Client: How does a nanobody grip a site where hydrophobic side chains lie among charges and exposed backbone? My target is a bacterial cupin domain-containing protein.

Target: MKVPYLIAAAAFCFGMSSPLMAAETDKPEHIVITPDEFVWVDGPAGLPSGTKVAILEGDPSKAGPFTLRLKVPANYKIQPHWHPAIEHVTVLDGIFHMGMGDKFDESLGKILPVGSFAVMPIKSHHYAWTGNEAATIQLHGVGPWGITYVNPSDDPRKQKK

Starting nanobody: EVQLVESGGGLVQPGGSLTLSCAASGSISRFLQMAWYRQAPGKKRELVAGILATGYKFYMDSVKGRFTISRDNAKNSVYLQMNSLRAEDTAVYYCTADPDTGSGNKRLRYWGQGTLVTVSS

The two are predicted to dock like this:
Amino acid sequence: MKVPYLIAAAAFCFGMSSPLMAAETDKPEHIVITPDEFVWVDGPAGLPSGTKVAILEGDPSKAGPFTLRLKVPANYKIQPHWHPAIEHVTVLDGIFHMGMGDKFDESLGKILPVGSFAVMPIKSHHYAWTGNEAATIQLHGVGPWGITYVNPSDDPRKQKK
Amino acid sequence: EVQLVESGGGLVQPGGSLTLSCAASGSISRFLQMAWYRQAPGKKRELVAGILATGYKFYMDSVKGRFTISRDNAKNSVYLQMNSLRAEDTAVYYCTADPDTGSGNKRLRYWGQGTLVTVSS
């Protein structure tokens, strides 16, 4: 038993099983959660800094279904990229923008208000942005999911030491 | 080719109203969405309001309740009713149209020439 099991109450002094088992919550039959129960963390390293993400279902890095919420700040740009898995996008708040192809061009994109829905096929090249207002989107798919930039120099993971 | 011609801009006092019009050279029923953008001096161009082919309308937060977008398919026109105007609404206003070319990679957005709105006492 490691220090993580050491809790001040007598029931937790090197107790066999800790009361909060993250592994036990990894396999729920039902996921029924309200927004106050979401856990928000910084967005993935494959996106430019400034997003927040909440994982609602699964793990996007692994095989199986996943669902996450992404808070995208105002004036945010995601350069042309593609995914190894199909990606479903739903706009829940604000106004989001998406375009197709290998060149970032806001004049060729589509305006996605609240309620909009988009499906990015596997390896489909696309880009996205926000205007002067933030947006919240939901991403859903079947992993493993990831981000590969059309131009490798646009990859945030490669722009810092 | 589609041409968009804006009109209705001008000088107005704070709290006043203006109606902008955007006339298209062809049927607007073939566009997935039409929108108004604006650009204030020294600022980036920003989306103001939009309307889908279905009539669904959306607005940036700062204009909600003050601006109303509408369309008239018979006149091939889109309108922006601007009420309770403020100094920060001063900008060149542009009409746009996105054609229904399917879910392809290259969507050509058409832009009008712009119409100037100045809100000043």

Consultant: It has to balance packing, charge and hydrogen bonding. Every structure and binding outcome here is computed, not measured. Numbering runs sequentially along each chain, not by an antibody scheme, and substitutions are always the binder's.

Client: Do Phe58→Gly and Leu108→Val disrupt association?

Consultant: Yes, predicted association falls. In the starting design, our baseline, CDR2's Phe58 rests against target Ile111 and Pro113, while binder Leu108 only grazes target Leu108. Losing the ring probably matters, but this candidate has no reliable pose.

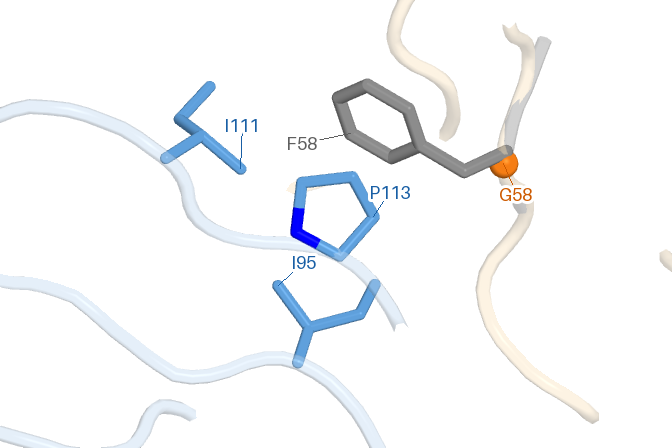
Phe58→Gly overlaid on the baseline pose near target Ile95, Ile111 and Pro113, with the old side chain gray, the new orange and target residues blue. Only one of the repeated predictions is pictured each time, with dashes for its possible hydrogen bonds; the description keeps to bonds found in a majority of the models.

Client: Is Phe58→Ile alone a stronger binder?

Consultant: No, it is predicted to be far weaker, with no dependable pose. Isoleucine is hydrophobic too, but its branched shape presumably cannot replace a flat ring against target Ile111 and Pro113.

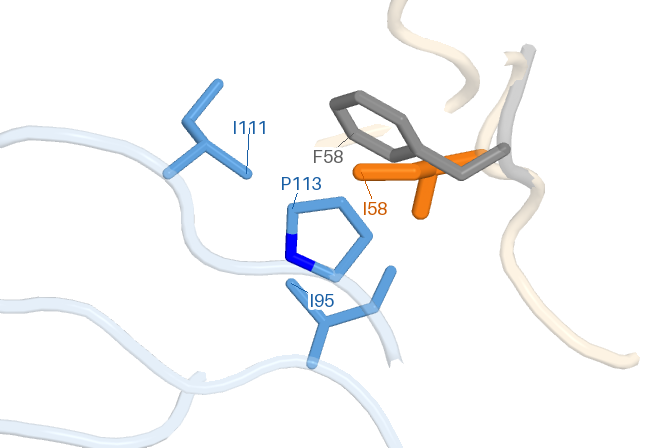
Phe58→Ile overlaid on the baseline pose near target Ile95, Ile111 and Pro113.

Client: Does Phe58→Gln bind less or more avidly than the baseline?

Consultant: Far less avidly, in the prediction. Its placement is uncertain, but a polar amide seems poorly suited to the ring's nonpolar patch.

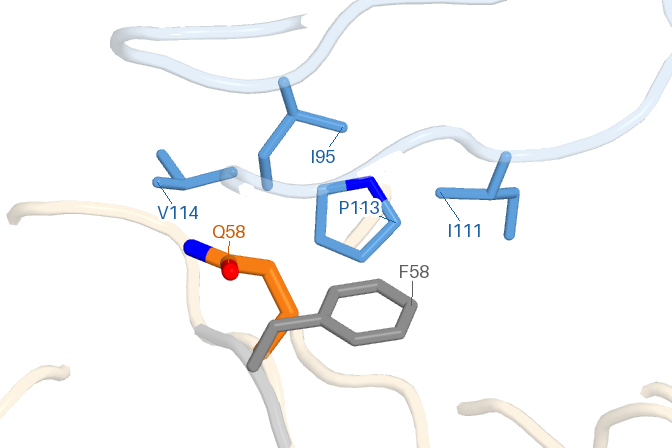
Phe58→Gln overlaid on the baseline pose near target Ile95, Ile111, Pro113 and Val114.

Client: Could Phe58→Asp with Asn105→Trp weaken the interaction?

Consultant: Yes, a large loss is expected. Aspartate brings charge to that patch, while tryptophan enlarges a CDR3 residue lying against target Met100. No trustworthy pose emerges, and the effects cannot be separated.

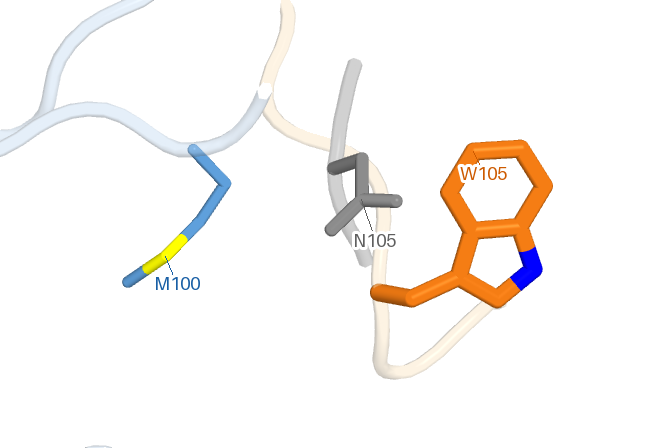
Asn105→Trp overlaid on the baseline pose near target Met100.

Client: Which direction does binding move with Phe58→Leu and Arg107→Glu?

Consultant: Sharply downward, as modelled, with no settled pose. CDR3's Arg107 sits against the likewise positive target Lys110, so reversing its charge looks reasonable, but losing the ring may outweigh any benefit.

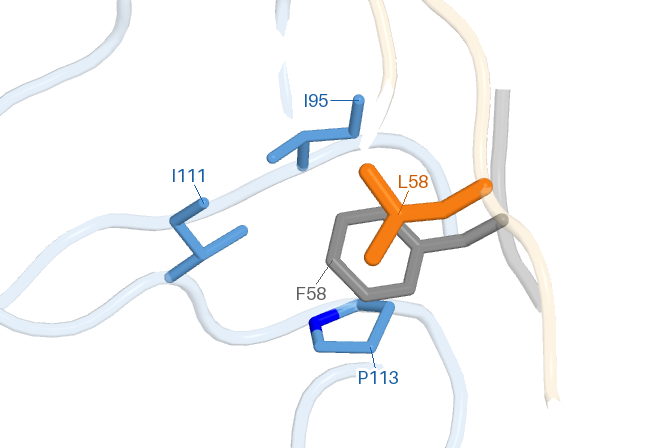
Phe58→Leu near target Ile95, Ile111 and Pro113.

Client: Does Asp98→His with Arg109→Trp enhance affinity?

Consultant: No, predicted affinity is comparable, so the baseline stays. Either residue at binder position 98 just brushes target Gly109. Tryptophan gives up Arg109's hydrogen bonds to the backbone of target Glu106 and Gly109 and skims target Ser107 and Leu108, so those bonds seem dispensable here.

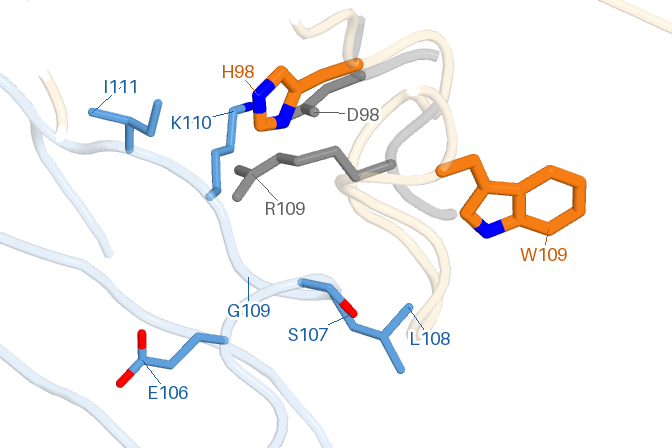
Arg109→Trp and Asp98→His beside target Glu106 through Ile111.

Client: Does Arg107→Asp disrupt association?

Consultant: No, predicted association is greatly promoted, and this becomes the baseline. The positive charge beside target Lys110 disappears, and aspartate lies against target Met100, hydrogen-bonding to its backbone. Binder Arg109 and Trp111 gain hydrogen bonds to the backbone of target Leu108 and Ser107, respectively. Removing the repulsion plausibly lets CDR3 settle.

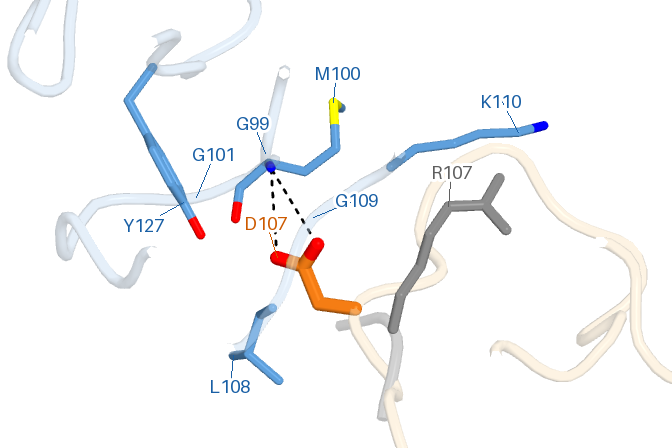
Arg107→Asp near target Gly99, Met100, Gly109 and Lys110.

Client: Is the candidate with Tyr56→Asp and Gly104→Ser stronger?

Consultant: Yes, it is computed to be stronger, and both carry forward. Tyr56 leans on target Pro113 and Gly104 grazes target Met100, yet neither replacement holds a steady contact. Binder Glu46 also loses packing against target Asn132. The contacts do not explain this gain.

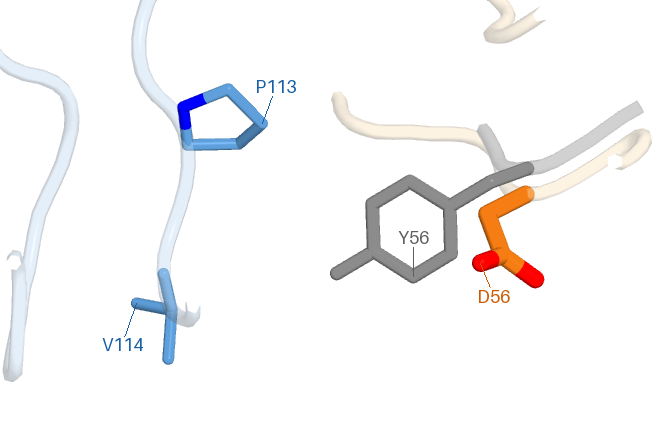
Tyr56→Asp near target Pro113 and Val114.

Client: With Gln33→Met and Arg109→Met, is binding less or more avid?

Consultant: Much less avid, by prediction, with no credible pose. CDR1's Gln33 packs against target Ile111 and hydrogen-bonds to its backbone, while Arg109 bonds to the backbone of target Leu108 and Gly109. Methionine's side chain cannot donate such bonds, though neither substitution is isolated.

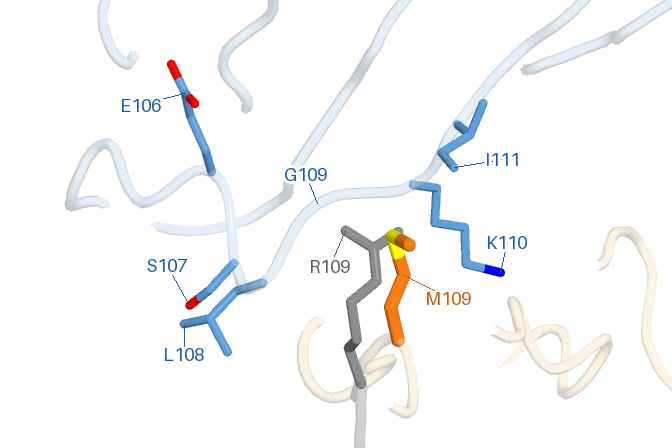
Arg109→Met beside target Glu106 through Ile111.

Client: Could Leu32→Asp with Asp107→Trp weaken the interaction?

Consultant: Unlikely; it is predicted to strengthen, and both join the baseline. CDR1's Leu32 hardly reaches target Lys110, whereas aspartate forms a salt bridge with it. Trp107 loses the hydrogen bond to target Met100 but extends packing from target Gly99, Met100 and Gly109 to Met98 and Lys110, bonding backbone to backbone with Gly109. Binder Pro99's backbone also gains a bond to target Lys110. Either substitution could drive the gain.

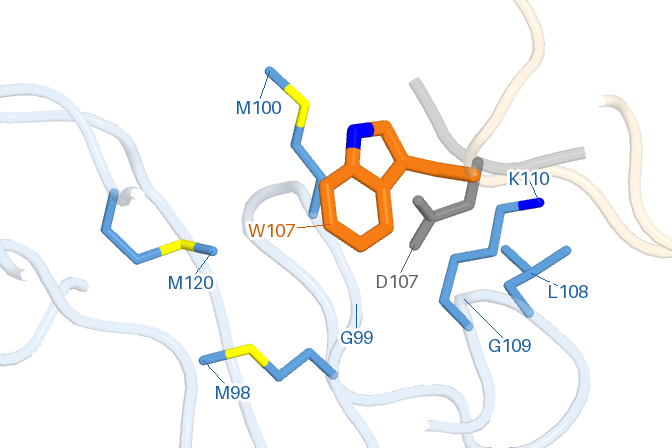
Asp107→Trp near target Met98, Gly99, Met100, Gly109 and Lys110.

Client: Which way does binding move with Tyr59→Ile and Asp100→Gly?

Consultant: Predicted binding stays flat, so neither is kept. Their faint contacts with target Ile95 and Lys110, respectively, vanish, and binder Met60 replaces binder Leu47 against Ile95. Both substituted positions look peripheral.

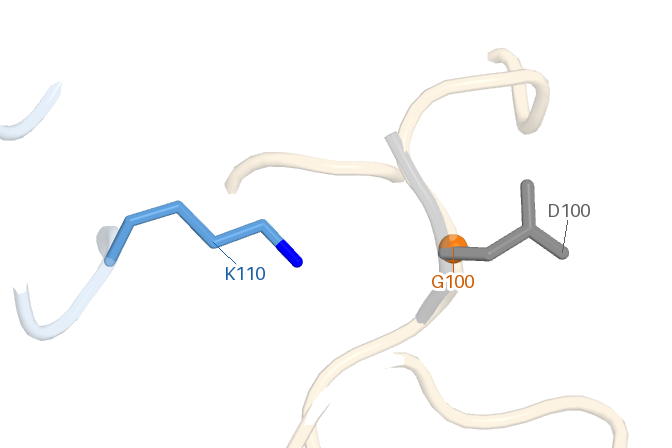
Asp100→Gly near target Lys110.

Client: Does Asp98→Leu with Arg109→Glu show enhanced affinity?

Consultant: No, computed affinity is greatly diminished, and the pose is unresolved. In the baseline, Asp98 lies against target Lys110, and Arg109 bonds to the backbone of target Leu108 and Gly109. Removing an acid beside lysine could hurt, as could placing one near backbone carbonyls.

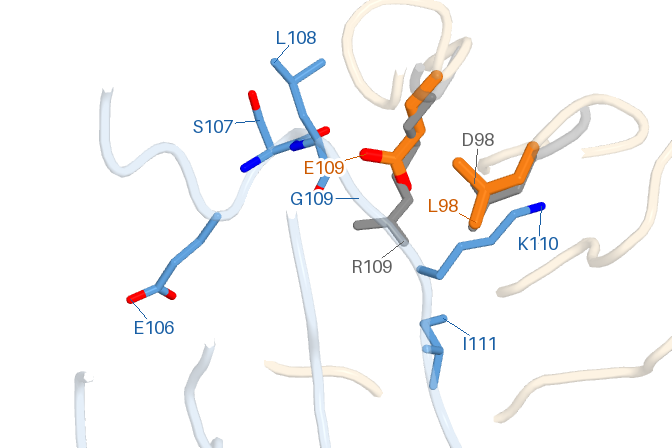
Arg109→Glu and Asp98→Leu overlaid on the baseline pose beside target Glu106 through Ile111.

Client: Do Trp107→Asp and Arg109→Thr disrupt association?

Consultant: Yes, modelled association weakens. Tryptophan's broad packing and arginine's hydrogen bonds give way to glancing contacts around target Leu108, and binder Pro99 loses its bond to target Lys110. Aspartate serves well at 107 in earlier baselines, so its value may depend on its neighbors.

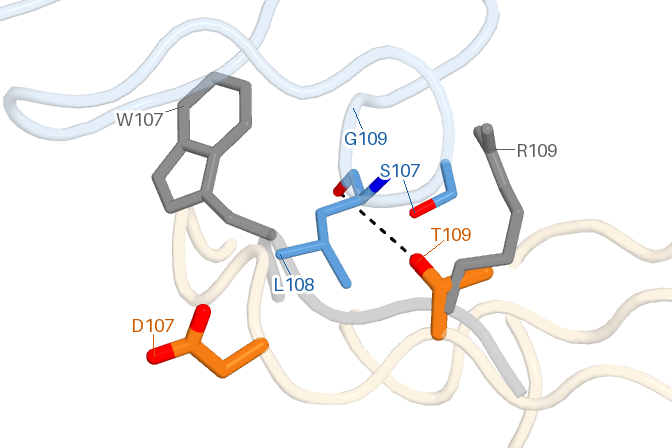
Trp107→Asp and Arg109→Thr near target Ser107, Leu108 and Gly109, with the baseline overlaid on the new pose.

Client: Is Leu108→Val alone a stronger binder?

Consultant: No, it is expected to bind about as well and is not kept. Either side chain only skims target Leu108. That points to Phe58→Gly as the likelier cause of the first candidate's loss, although the baseline differs.

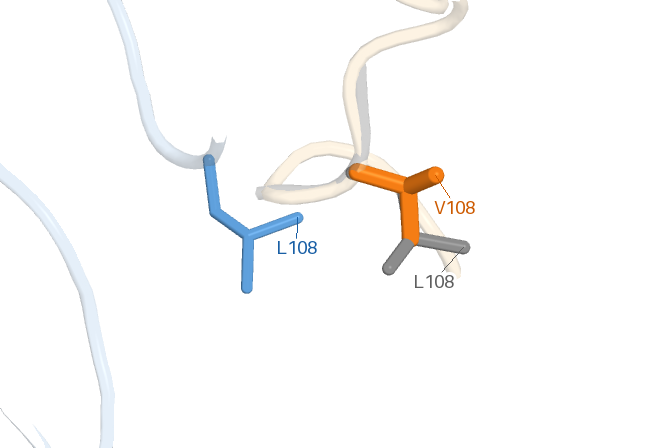
Binder Leu108→Val near target Leu108.

Client: Does Thr101→Glu with Trp107→Leu bind less or more avidly?

Consultant: About equally, by prediction, so the baseline holds. Glu101 loses threonine's faint contact with target Lys110. Leu107 covers less surface, and binder Pro99 and Arg109 each lose a hydrogen bond. Still, leucine retains packing against target Met100 and Gly109 and the backbone bond to Gly109, which may suffice.

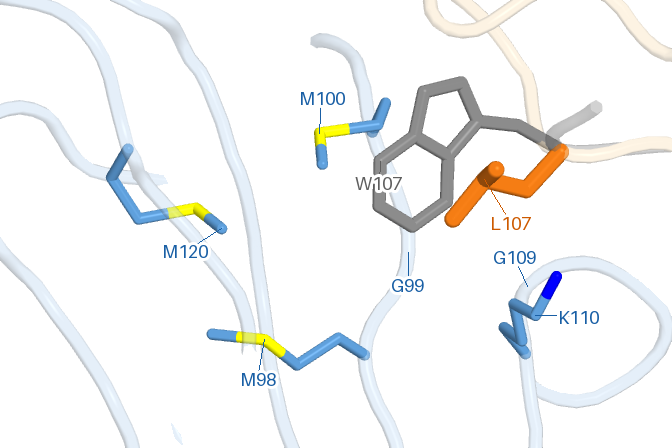
Trp107→Leu near target Met98, Gly99, Met100, Gly109 and Lys110.

Client: Could Asp32→Tyr with Phe58→Val weaken the interaction?

Consultant: Yes, the predicted weakening is large. Tyrosine touches target Lys110 but forfeits the salt bridge. Valine keeps the ring's contacts with target Ile95 and Pro113 but misses Ile111. Binder Pro99 and Arg109 each lose a hydrogen bond too, and both substitutions may contribute.

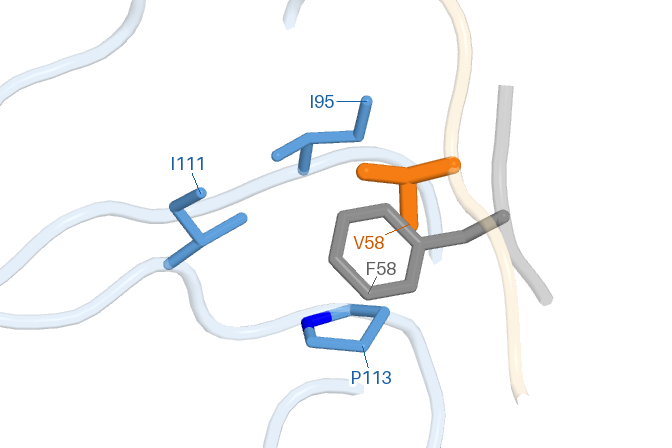
Phe58→Val near target Ile95, Ile111 and Pro113.

Client: Which candidate ranks best overall?

Consultant: The one carrying Leu32→Asp, Tyr56→Asp, Gly104→Ser and Arg107→Trp. It is predicted to bind far better than the start, with a confidently modelled interface.

Its sequence: EVQLVESGGGLVQPGGSLTLSCAASGSISRFDQMAWYRQAPGKKRELVAGILATGDKFYMDSVKGRFTISRDNAKNSVYLQMNSLRAEDTAVYYCTADPDTGSSNKWLRYWGQGTLVTVSS

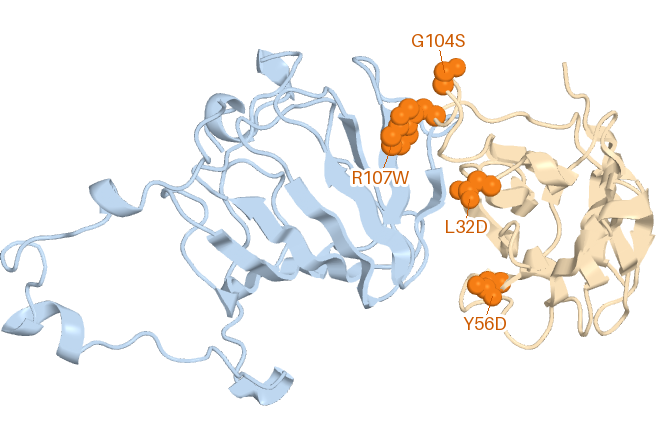
The final complex, with the target pale blue, the binder pale orange and side chains that differ from the start as orange spheres.

Client: What does this target want from a binder?

Consultant: The predictions favor phenylalanine at binder position 58, against target Ile95, Ile111 and Pro113, with binder Gln33, Tyr37 and Leu47 also gathered around Ile111. Near target Lys110, they favor aspartate at 32 and, at 107, a residue that packs against target Met100 without positive charge: tryptophan, leucine or, in some settings, aspartate. Binder Gln33, Arg109 and Trp111 supply hydrogen bonds to exposed target backbone, although tryptophan at 109 is tolerated in one candidate.

They argue against swapping the ring at 58 for small, aliphatic or polar residues, and against arginine at 107. Less certainly, because those substitutions come in pairs, they disfavor removing binder Asp32, Gln33 or Asp98, or placing methionine, glutamate or threonine at 109.